# Mutating a minibinder against a Prevotella DUF4827 protein

The target is a DUF4827 domain-containing protein from an unclassified Prevotella.

Target sequence: MKKILFIMIALAAVLSSCNDYETYGDKKEKERTAIAKFIADRSIVVISEDQFNQQGHTTNVSRNEYVKLDKSGVYMQIERVGCGSALQDGETTRLVCRFSEYDILQDTASVTNNDPDIYYRGKSVVTLPDIVQISRTSGSFTASFESGLMLLVNQSASVPSGWLVPLSYIKVGRPQSLTDECAKVHLIVPHSQGHARASSNVSPYYYEITYQRES

Starting binder sequence: MEWVEAIAWFLEDLLPFAKGKERKEIEKALKEAKEIVKNGKFVKDGKLIDLSKEEYKKAFKEAVASAEKALKKIGGQKLLKEELEILKKGVKYV

A model of the two together, with the target as the first chain:
């Protein structure tokens, strides 16, 4: 009786100390610090949006340039601009996406449909691309996951806003010749531009994404 | 059925580079793969059948080997090589 009560009191004290909450401001500071560390560890060269515009919307891959876009707070490298055409105003189509997600706070690989050895959930759904239904109207994008791993893992059709950011700058044609390549981007996505769980946890994610039209 | 669908996506990406007899073979394989995905079962002699786990693994391994041979013959794109690697790794998880 007395020993059990003492153990329970000690556990409650430990749990109370471990459960000190962080403010949203504290979590945002953790996010900012983690992004800064990720940038330093990866030798990322950040360029301003003004510089990106002056360069004709390019990022020098050999210098490992990422542009920080001011409105979204997304850091973007365009590794491959793609082939064919960009999404056009008035267009509704499906995009075929391959991606890897990296948890910047936890410093670990997360969800991917690019490598079953990194991520597998006992189903070969991880070998499928993600299908995104998307429309462009007056420069704005509306998108939802129609199928694939992001829909499954997050139980949501909502596409992270950060995934839409590159679509103003890349071509999303499907390769038709041996010299064509599909678009490929690298993204550091702050929590406000991420999926619902990223927003709730104030967690930034790193993505590598390829985009091409279904047809 | 996801591995059959993954093969179908590879074949769709390969198809633009294929010509003549090889293109016709890929079109036929793609049509068959799409029917399997739609029906949720394999088709043999016009009938829907189930495969054992061992039969699925063997079929997927053979399909990946065929996809690799087709890619080598038609010519490699970076995307297609990446997709083939995904499929090859996938064999051990069937």
């Amino acid at each position: 009786m007395k020993k059990i009560l003492f153990i329970m009191i000690a556990l409650a004290a430990v749990l109370s100390s471990c459960n000190d909450y962080e403010t949203y401001g504290d979590k945002k500071e953790k996010e900012r610090t983690a992004i800064a560390k990720f940038i330093a560890d990866r030798s990322i060269v950040v360029i301003s949006e003004d510089q990106f515009n002056q360069q004709g919307h390019t990022t020098n891959v050999s210098r490992n340039e990422y542009v920080k876009l001011d409105k979204s707070g997304v850091y973007m490298q365009i590794e491959r601009v793609g082939c064919g055409s960009a999404l056009q105003d008035g267009e509704t189509t499906r995009l075929v996406c391959r991606f890897s997600e990296y948890d910047i706070l936890q410093d670990t690989a997360s969800v991917t449909n690019n490598d079953p050895d990194i991520y597998y959930r006992g189903k070969s759904v991880v070998t499928l691309p993600d299908i995104v239904q998307i429309s462009r109207t007056s420069g704005s994008f509306t998108a939802s996951f129609e199928s694939g791993l992001m829909l499954l893992v997050n139980q949501s059709a909502s596409v992270p806003s950060g995934w839409l950011v590159p679509l103003s700058y890349i071509k999303v044609g499907r390769p038709q010749s041996l010299t064509d390549e599909c678009a490929k981007v690298h993204l550091i996505v702050p929590h406000s531009q991420g999926h619902a769980r990223a927003s709730s946890n104030v967690s930034p994610y790193y993505y590598e994404i390829t985009y091409q039209r279904e047809s | 059925m996801e591995w059959v669908e993954a093969i179908a996506w590879f074949l769709e990406d390969l198809l633009p580079f294929a010509k003549g007899k090889e293109r016709k073979e890929i079109e036929k394989a793609l049509k068959e793969a799409k029917e399997i995905v739609k029906n949720g079962k394999f088709v043999k002699d016009g009938k829907l059948i189930d495969l054992s786990k061992e039969e699925y693994k063997k079929a997927f391994k053979e399909a990946v080997a065929s996809a690799e041979k087709a890619l080598k013959k038609i010519g490699g794109q970076k995307l297609l090589k990446e997709e083939l690697e995904i499929l090859k790794k996938g064999v051990k998880y069937v």

All structures and binding outcomes described here came from a model, and none was measured.

## Design 1: P16T

P16T sharply reduced predicted binding relative to the starting binder, which remained the parent. Pro16, in the binder's first helix, had rested against the target's Gln176. With threonine there, the model could not place the binder reliably. Proline's rigid ring may have shaped the helix to suit this target loop.

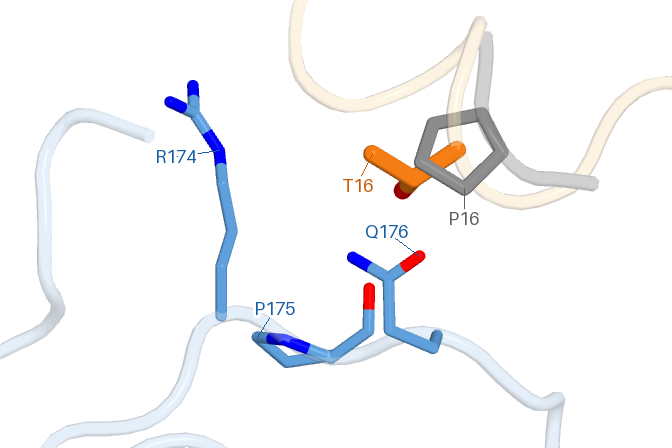
P16T overlaid on the parent's pose near target Arg174, Pro175 and Gln176, with the old side chain gray, the new one orange and target residues blue. Throughout, dashed lines are the polar contacts of just the one model drawn; a bond that most other predictions lack is treated as absent in the text.

## Design 2: L79M and I86E

With L79M and I86E, predicted affinity decreased steeply, and both were discarded. In helix 4, Leu79 had touched the target's Cys182, while Ile86 lay against its Arg98, Asn114, Pro116 and Thr127. No dependable complex emerged. Partly burying a glutamate could be costly, but the mutations were not tested separately.

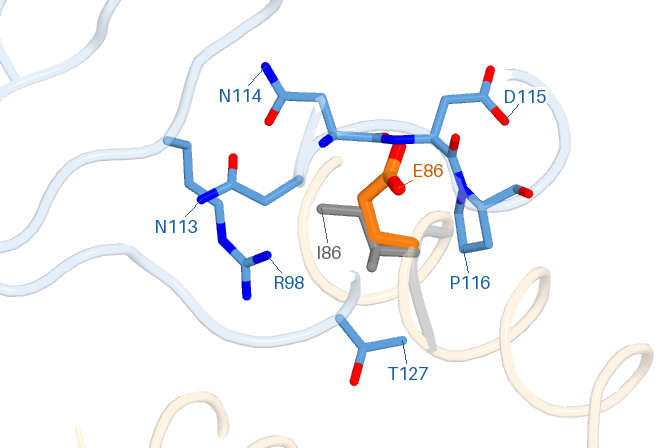
I86E overlaid on the parent's pose, among target Arg98, Asn114, Pro116 and Thr127.

## Design 3: E2S, D13E and F17W

E2S, D13E and F17W together scored far below the parent and were dropped. In helix 1, Glu2 had met the target's Ser124 and Leu128, Asp13 had formed a salt bridge with its Arg174, and Phe17 had covered its Pro175 to Leu178 stretch. Larger side chains at 13 and 17 might have crowded that loop, though the pose was too uncertain to tell.

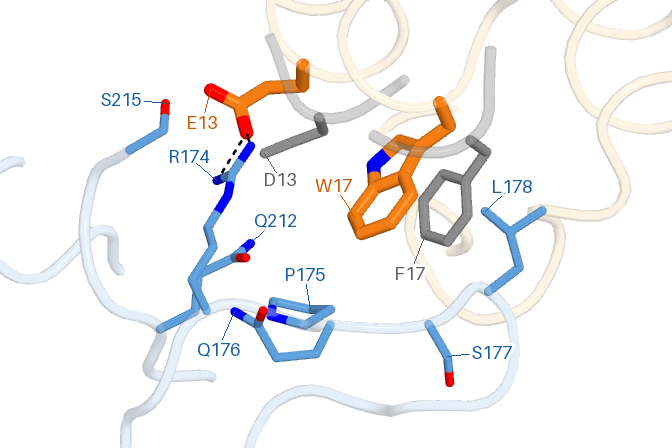
F17W and D13E beside target residues Arg174 to Leu178.

## Design 4: E5K, F17M and I86K

Combining E5K, F17M and I86K made the modelled interaction much weaker, so the parent stayed. Glu5 of helix 1 had leaned on the target's Leu128, and the binder now had no reliable placement. Lysine at 86 would bring positive charge near the target's Arg98, a plausible penalty that cannot be separated from the other changes.

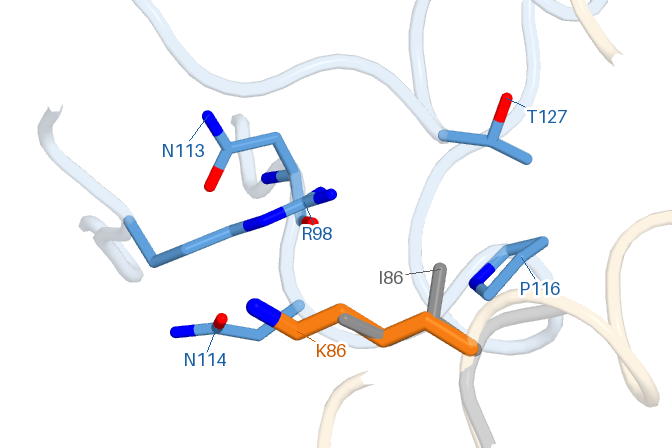
I86K overlaid on the parent's pose near target Arg98, Asn114 and Pro116.

## Design 5: P16V

P16V reduced predicted binding and was not kept. Valine still touched the target's Gln176, and binder Glu83 gained a salt bridge to target Arg98. However, binder Gln77 lost its hydrogen bond to the target's Ser177 backbone, and contacts with target Ser124 and Asp115 disappeared. Valine and threonine both branch close to the backbone, and neither seemed to reproduce proline's geometry.

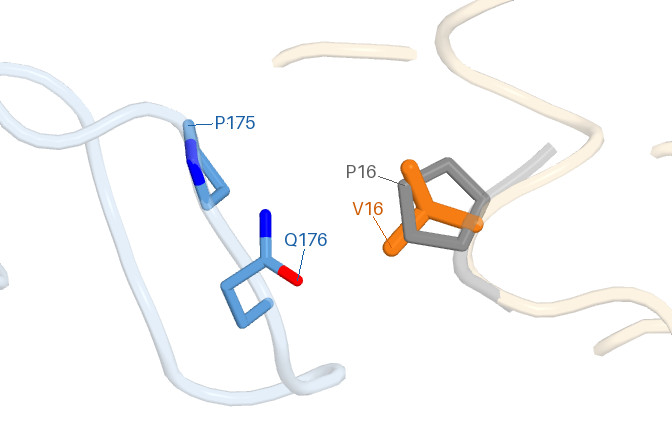
P16V next to target Pro175 and Gln176.

## Design 6: D13N and Q77A

Predicted affinity increased with D13N and Q77A, and this design became the parent. Asn13 replaced the salt bridge to the target's Arg174 with a hydrogen bond. In the loop before helix 4, Gln77 had hydrogen-bonded to the target backbone at Ser177, Leu178 and Asp180, which alanine only grazed. Meanwhile, binder Trp9 reached target Arg174 and Gln212 but left Ile131, and binder Leu79 shifted from target Cys182 to Pro175. A better overall seating may have outweighed the lost bonds.

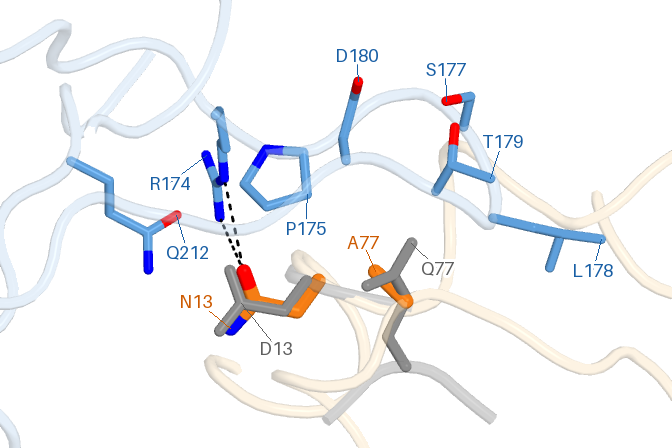
Q77A and D13N with target Arg174, Ser177, Leu178 and Asp180.

## Design 7: F17L and A67M

The pair F17L and A67M scored below the new parent and was set aside. Leu17 retained the target's Ser177 and Leu178 but lost Gln176, which phenylalanine had reached. Position 67, in helix 3, made no lasting target contact with either side chain. The cost could have come from reduced loop coverage or from an effect on the binder's own fold.

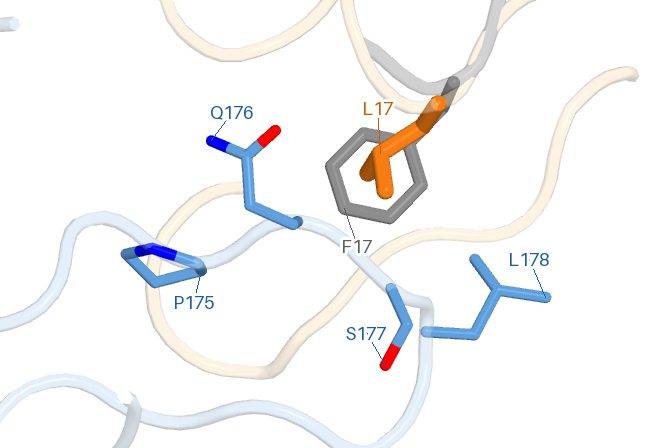
F17L against target residues Pro175 to Leu178.

## Design 8: W9Y, F17M and A77Q

W9Y, F17M and A77Q improved predicted binding, and all were carried forward. Tyr9, in helix 1, kept tryptophan's hydrophobic contacts with the target's Val96 and Pro129 while giving up those with Arg174 and Gln212. Flexible Met17 extended along the target loop to include Pro175. The restored Gln77 touched target Leu178 and hydrogen-bonded to the Asp180 backbone. Any of these could have contributed.

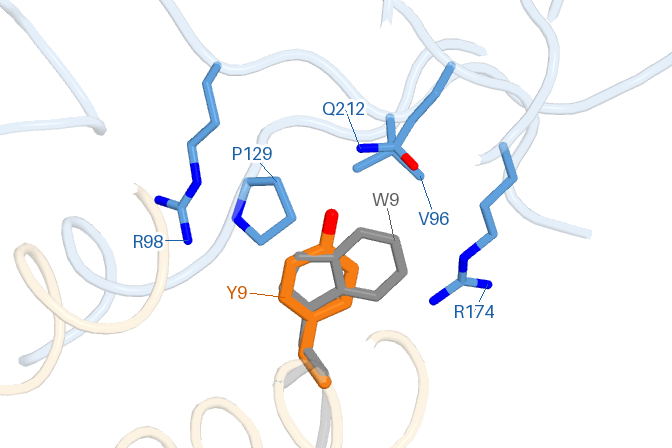
W9Y near target Val96, Pro129, Arg174 and Gln212.

## Design 9: Y9W and N13D

The modelled interaction got far weaker with Y9W and N13D, and neither was retained. In the parent, Tyr9 had sat on the target's Val96 and Pro129, and Asn13 had bonded to its Arg174. Although both replacements were starting residues, they yielded no trustworthy pose in this altered background.

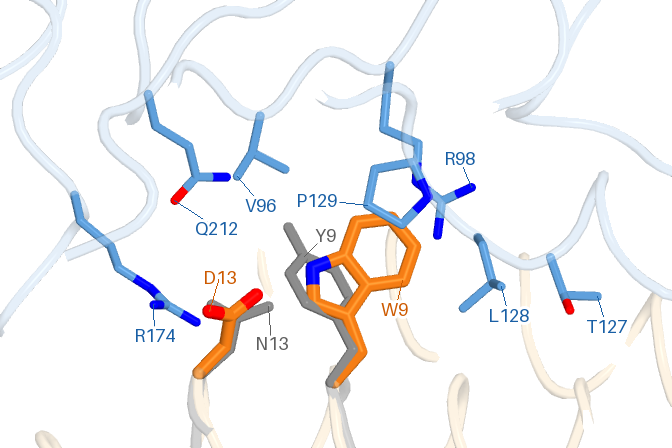
Y9W and N13D overlaid on the parent's pose near target Val96, Pro129 and Arg174.

## Design 10: N13D

N13D alone greatly decreased predicted affinity, so Asn13 stayed. Its hydrogen bond to the target's Arg174 gave way to an uncertain complex, showing that this mutation could account for the previous result without Y9W. The contacts do not explain why, since aspartate had paired with Arg174 in the starting binder. Its effect apparently depended on the surrounding sequence.

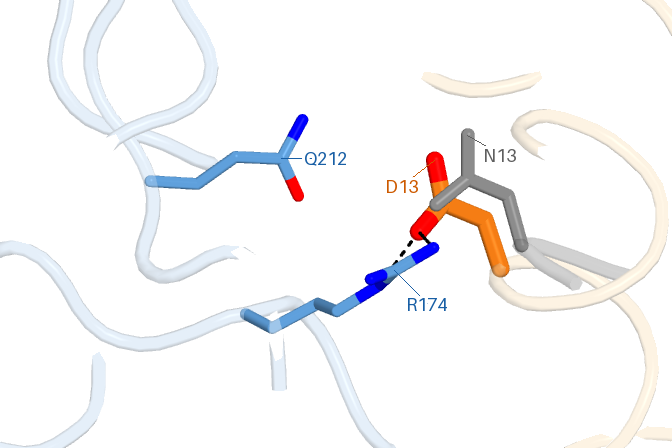
N13D with target Arg174 and Gln212.

## Design 11: M17L

M17L left predicted binding essentially unchanged, and the parent kept methionine. Leucine held on to the target's Ser177 and Leu178 but not Pro175 or Gln176. Elsewhere, binder Lys78 and Leu79 gained contacts with target Glu181 and Cys182, perhaps compensating. Leucine was therefore tolerable here, which cautions against blaming it alone for design 7.

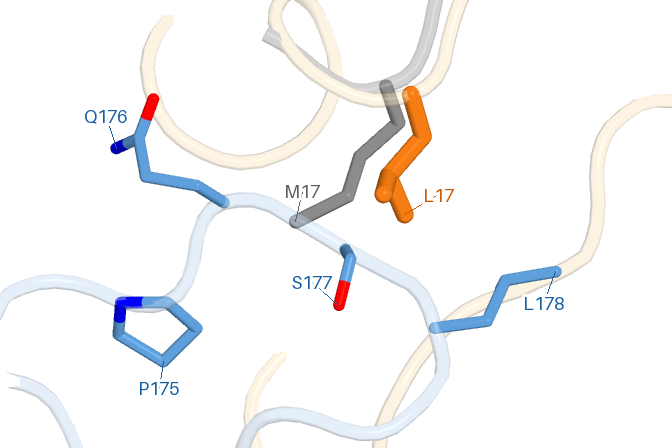
M17L alongside target residues Pro175 to Leu178.

## Design 12: L79F

L79F strengthened the modelled interaction and became part of the parent. Leucine had touched the target's Pro175, whereas phenylalanine settled against Cys182 and Gln212. The binder backbone at both 78 and 79 now hydrogen-bonded to target Glu181. The broad aromatic ring probably filled this site better, seating the start of helix 4 against the target loop.

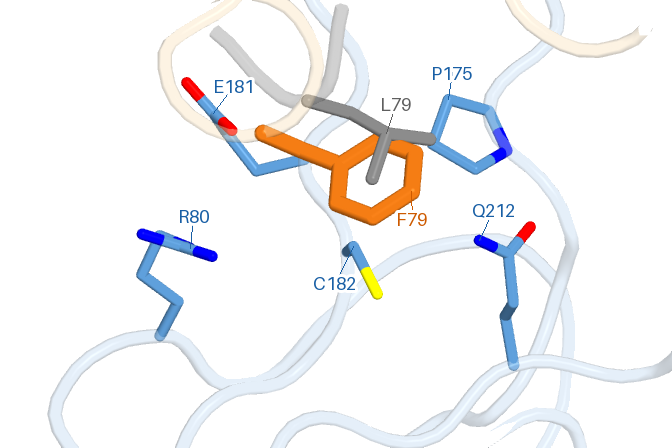
L79F among target Pro175, Glu181, Cys182 and Gln212.

## Design 13: E83L

Predicted binding was much reduced by E83L, which was discarded. Glu83, in helix 4, had lain along the target's Arg98 and formed a salt bridge with it. Leucine offers nonpolar surface but no countercharge, and the model found no convincing pose, suggesting that the charge pairing mattered.

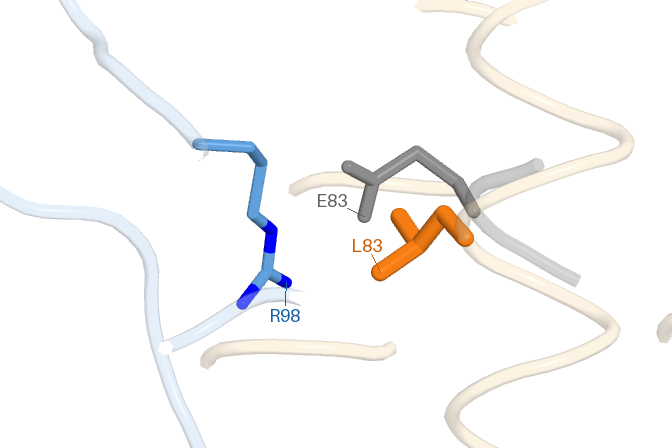
E83L overlaid on the parent's pose beside target Arg98.

## Design 14: G75F, K78S and E82S

G75F, K78S and E82S scored far below the parent and went no further. Loop residue Gly75 had only brushed the target's Leu178. In helix 4, Lys78 had contacted target Glu181, and Glu82 had formed salt bridges with target Arg80 and Lys184. The new pose was unreliable. Serine could not replace those charge pairs, and phenylalanine may have strained the binder loop, but their shares are unknown.

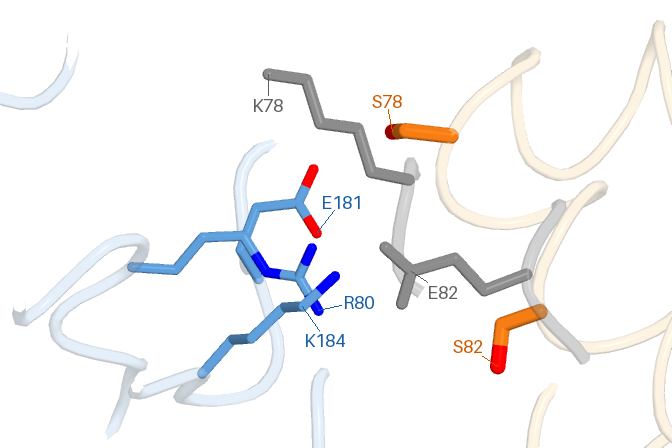
E82S and K78S overlaid on the parent's pose near target Arg80, Glu181 and Lys184.

## Design 15: E35K and Y56K

With E35K and Y56K, predicted affinity stayed about level, and the parent was retained. These positions, in helices 2 and 3, had no persistent target contact before or after. Helix 1 lost its contacts with the target's Thr127 and the hydrogen bond from Tyr9 to target Gln212, suggesting that these contributed little.

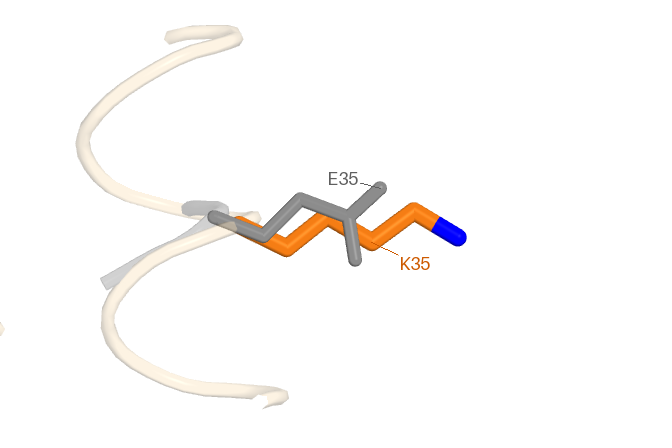
E35K, with no target residue close enough to be drawn.

## Design 16: E82H and K92L

E82H and K92L decreased predicted affinity and were not adopted. His82 exchanged the salt bridges to the target's Arg80 and Lys184 for hydrogen bonds to Asn114 and contact with Pro116. Further along helix 4, Leu92 lost lysine's salt bridge to target Asp117, and in helix 1 Asn13 released target Arg174. The new contacts apparently did not repay these losses.

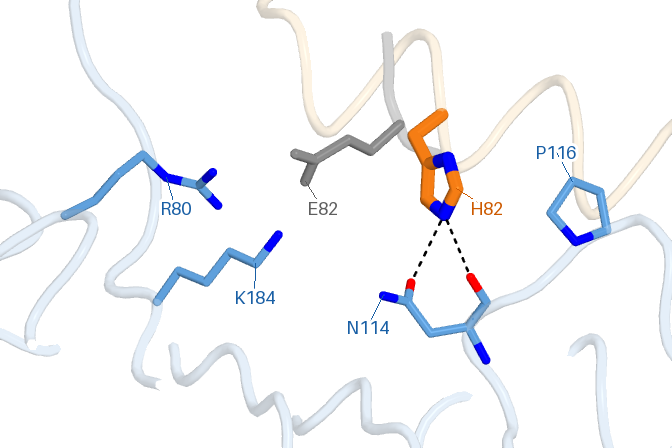
E82H with target Arg80, Asn114, Pro116 and Lys184.

## Design 17: G76M

G76M made the modelled interaction much weaker, so glycine stayed. This loop residue had scarcely contacted the target's Leu178, yet with methionine the binder could not be placed with confidence. Glycine permits backbone angles that other residues resist, and the turn into helix 4 may have needed them.

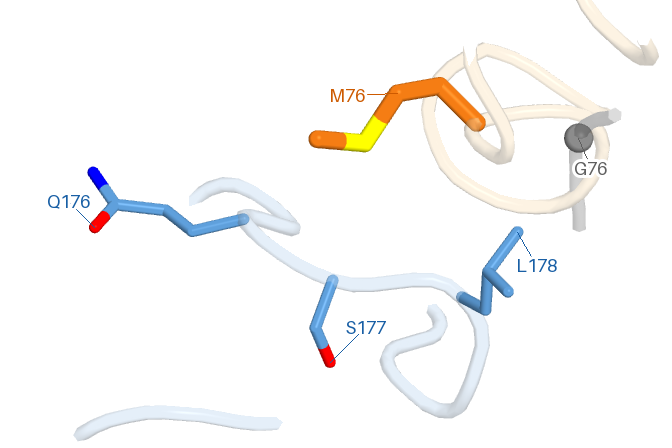
G76M near target Gln176, Ser177 and Leu178.

## Design 18: A6Y

A6Y scored below the parent and was left out. Ala6, in helix 1, had made only glancing contact with the target's Thr127 and Leu128. Tyrosine pressed against both and hydrogen-bonded to target Arg98. These added contacts do not explain the decline, although the ring might have crowded the interface.

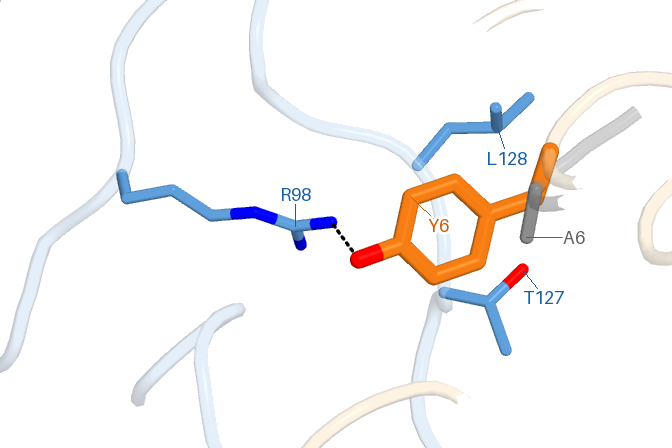
A6Y with target Arg98, Thr127 and Leu128.

## What the predictions favor

Design 12 was the best overall, with a confidently modelled interface and predicted binding far above the start. It carried W9Y, D13N, F17M and L79F, with Gln77 restored.

Final binder sequence: MEWVEAIAYFLENLLPMAKGKERKEIEKALKEAKEIVKNGKFVKDGKLIDLSKEEYKKAFKEAVASAEKALKKIGGQKFLKEELEILKKGVKYV

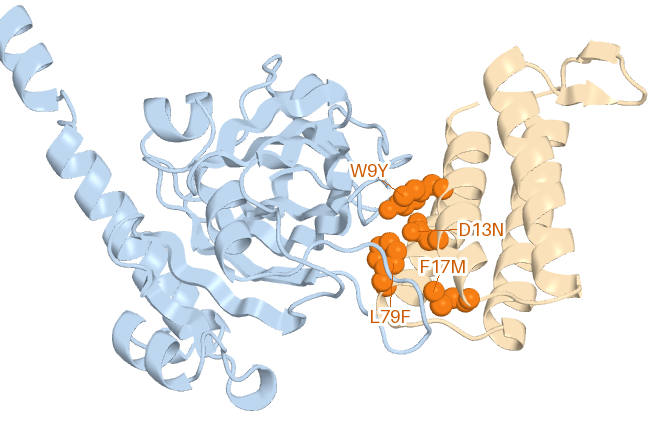
The final complex, with the target pale blue, the binder pale orange and side chains that differ from the start as orange spheres.

The predictions favor a binder that engages this target through helices 1 and 4 and the loop before helix 4. In helix 1, they favor an aromatic residue at 9 over the target's Val96 and Pro129, neutral asparagine at 13 beside its Arg174, and proline at 16 against its Gln176. Position 17 suits a hydrophobic side chain, such as methionine or leucine, along target Ser177 and Leu178. The loop appears to need glycine at 76, while its Gln77 can bond to the target backbone but was not essential.

In helix 4, phenylalanine at 79, against target Cys182 and Gln212, gave the only gain traced to a single mutation. The predictions also favor glutamate at 83 facing target Arg98. With less certainty, since these positions changed only in combinations, they favor glutamate at 82 for target Arg80 and Lys184, a nonpolar residue at 86 near target Pro116, and lysine at 92 for target Asp117. Binder Lys89 and Tyr93 also contact that acidic target loop but were never varied.

The predictions argue against replacing Pro16 or Gly76, returning aspartate to 13 in the later background, adding a bulky ring at 6, placing charge at 86, or removing the salt bridges of helix 4.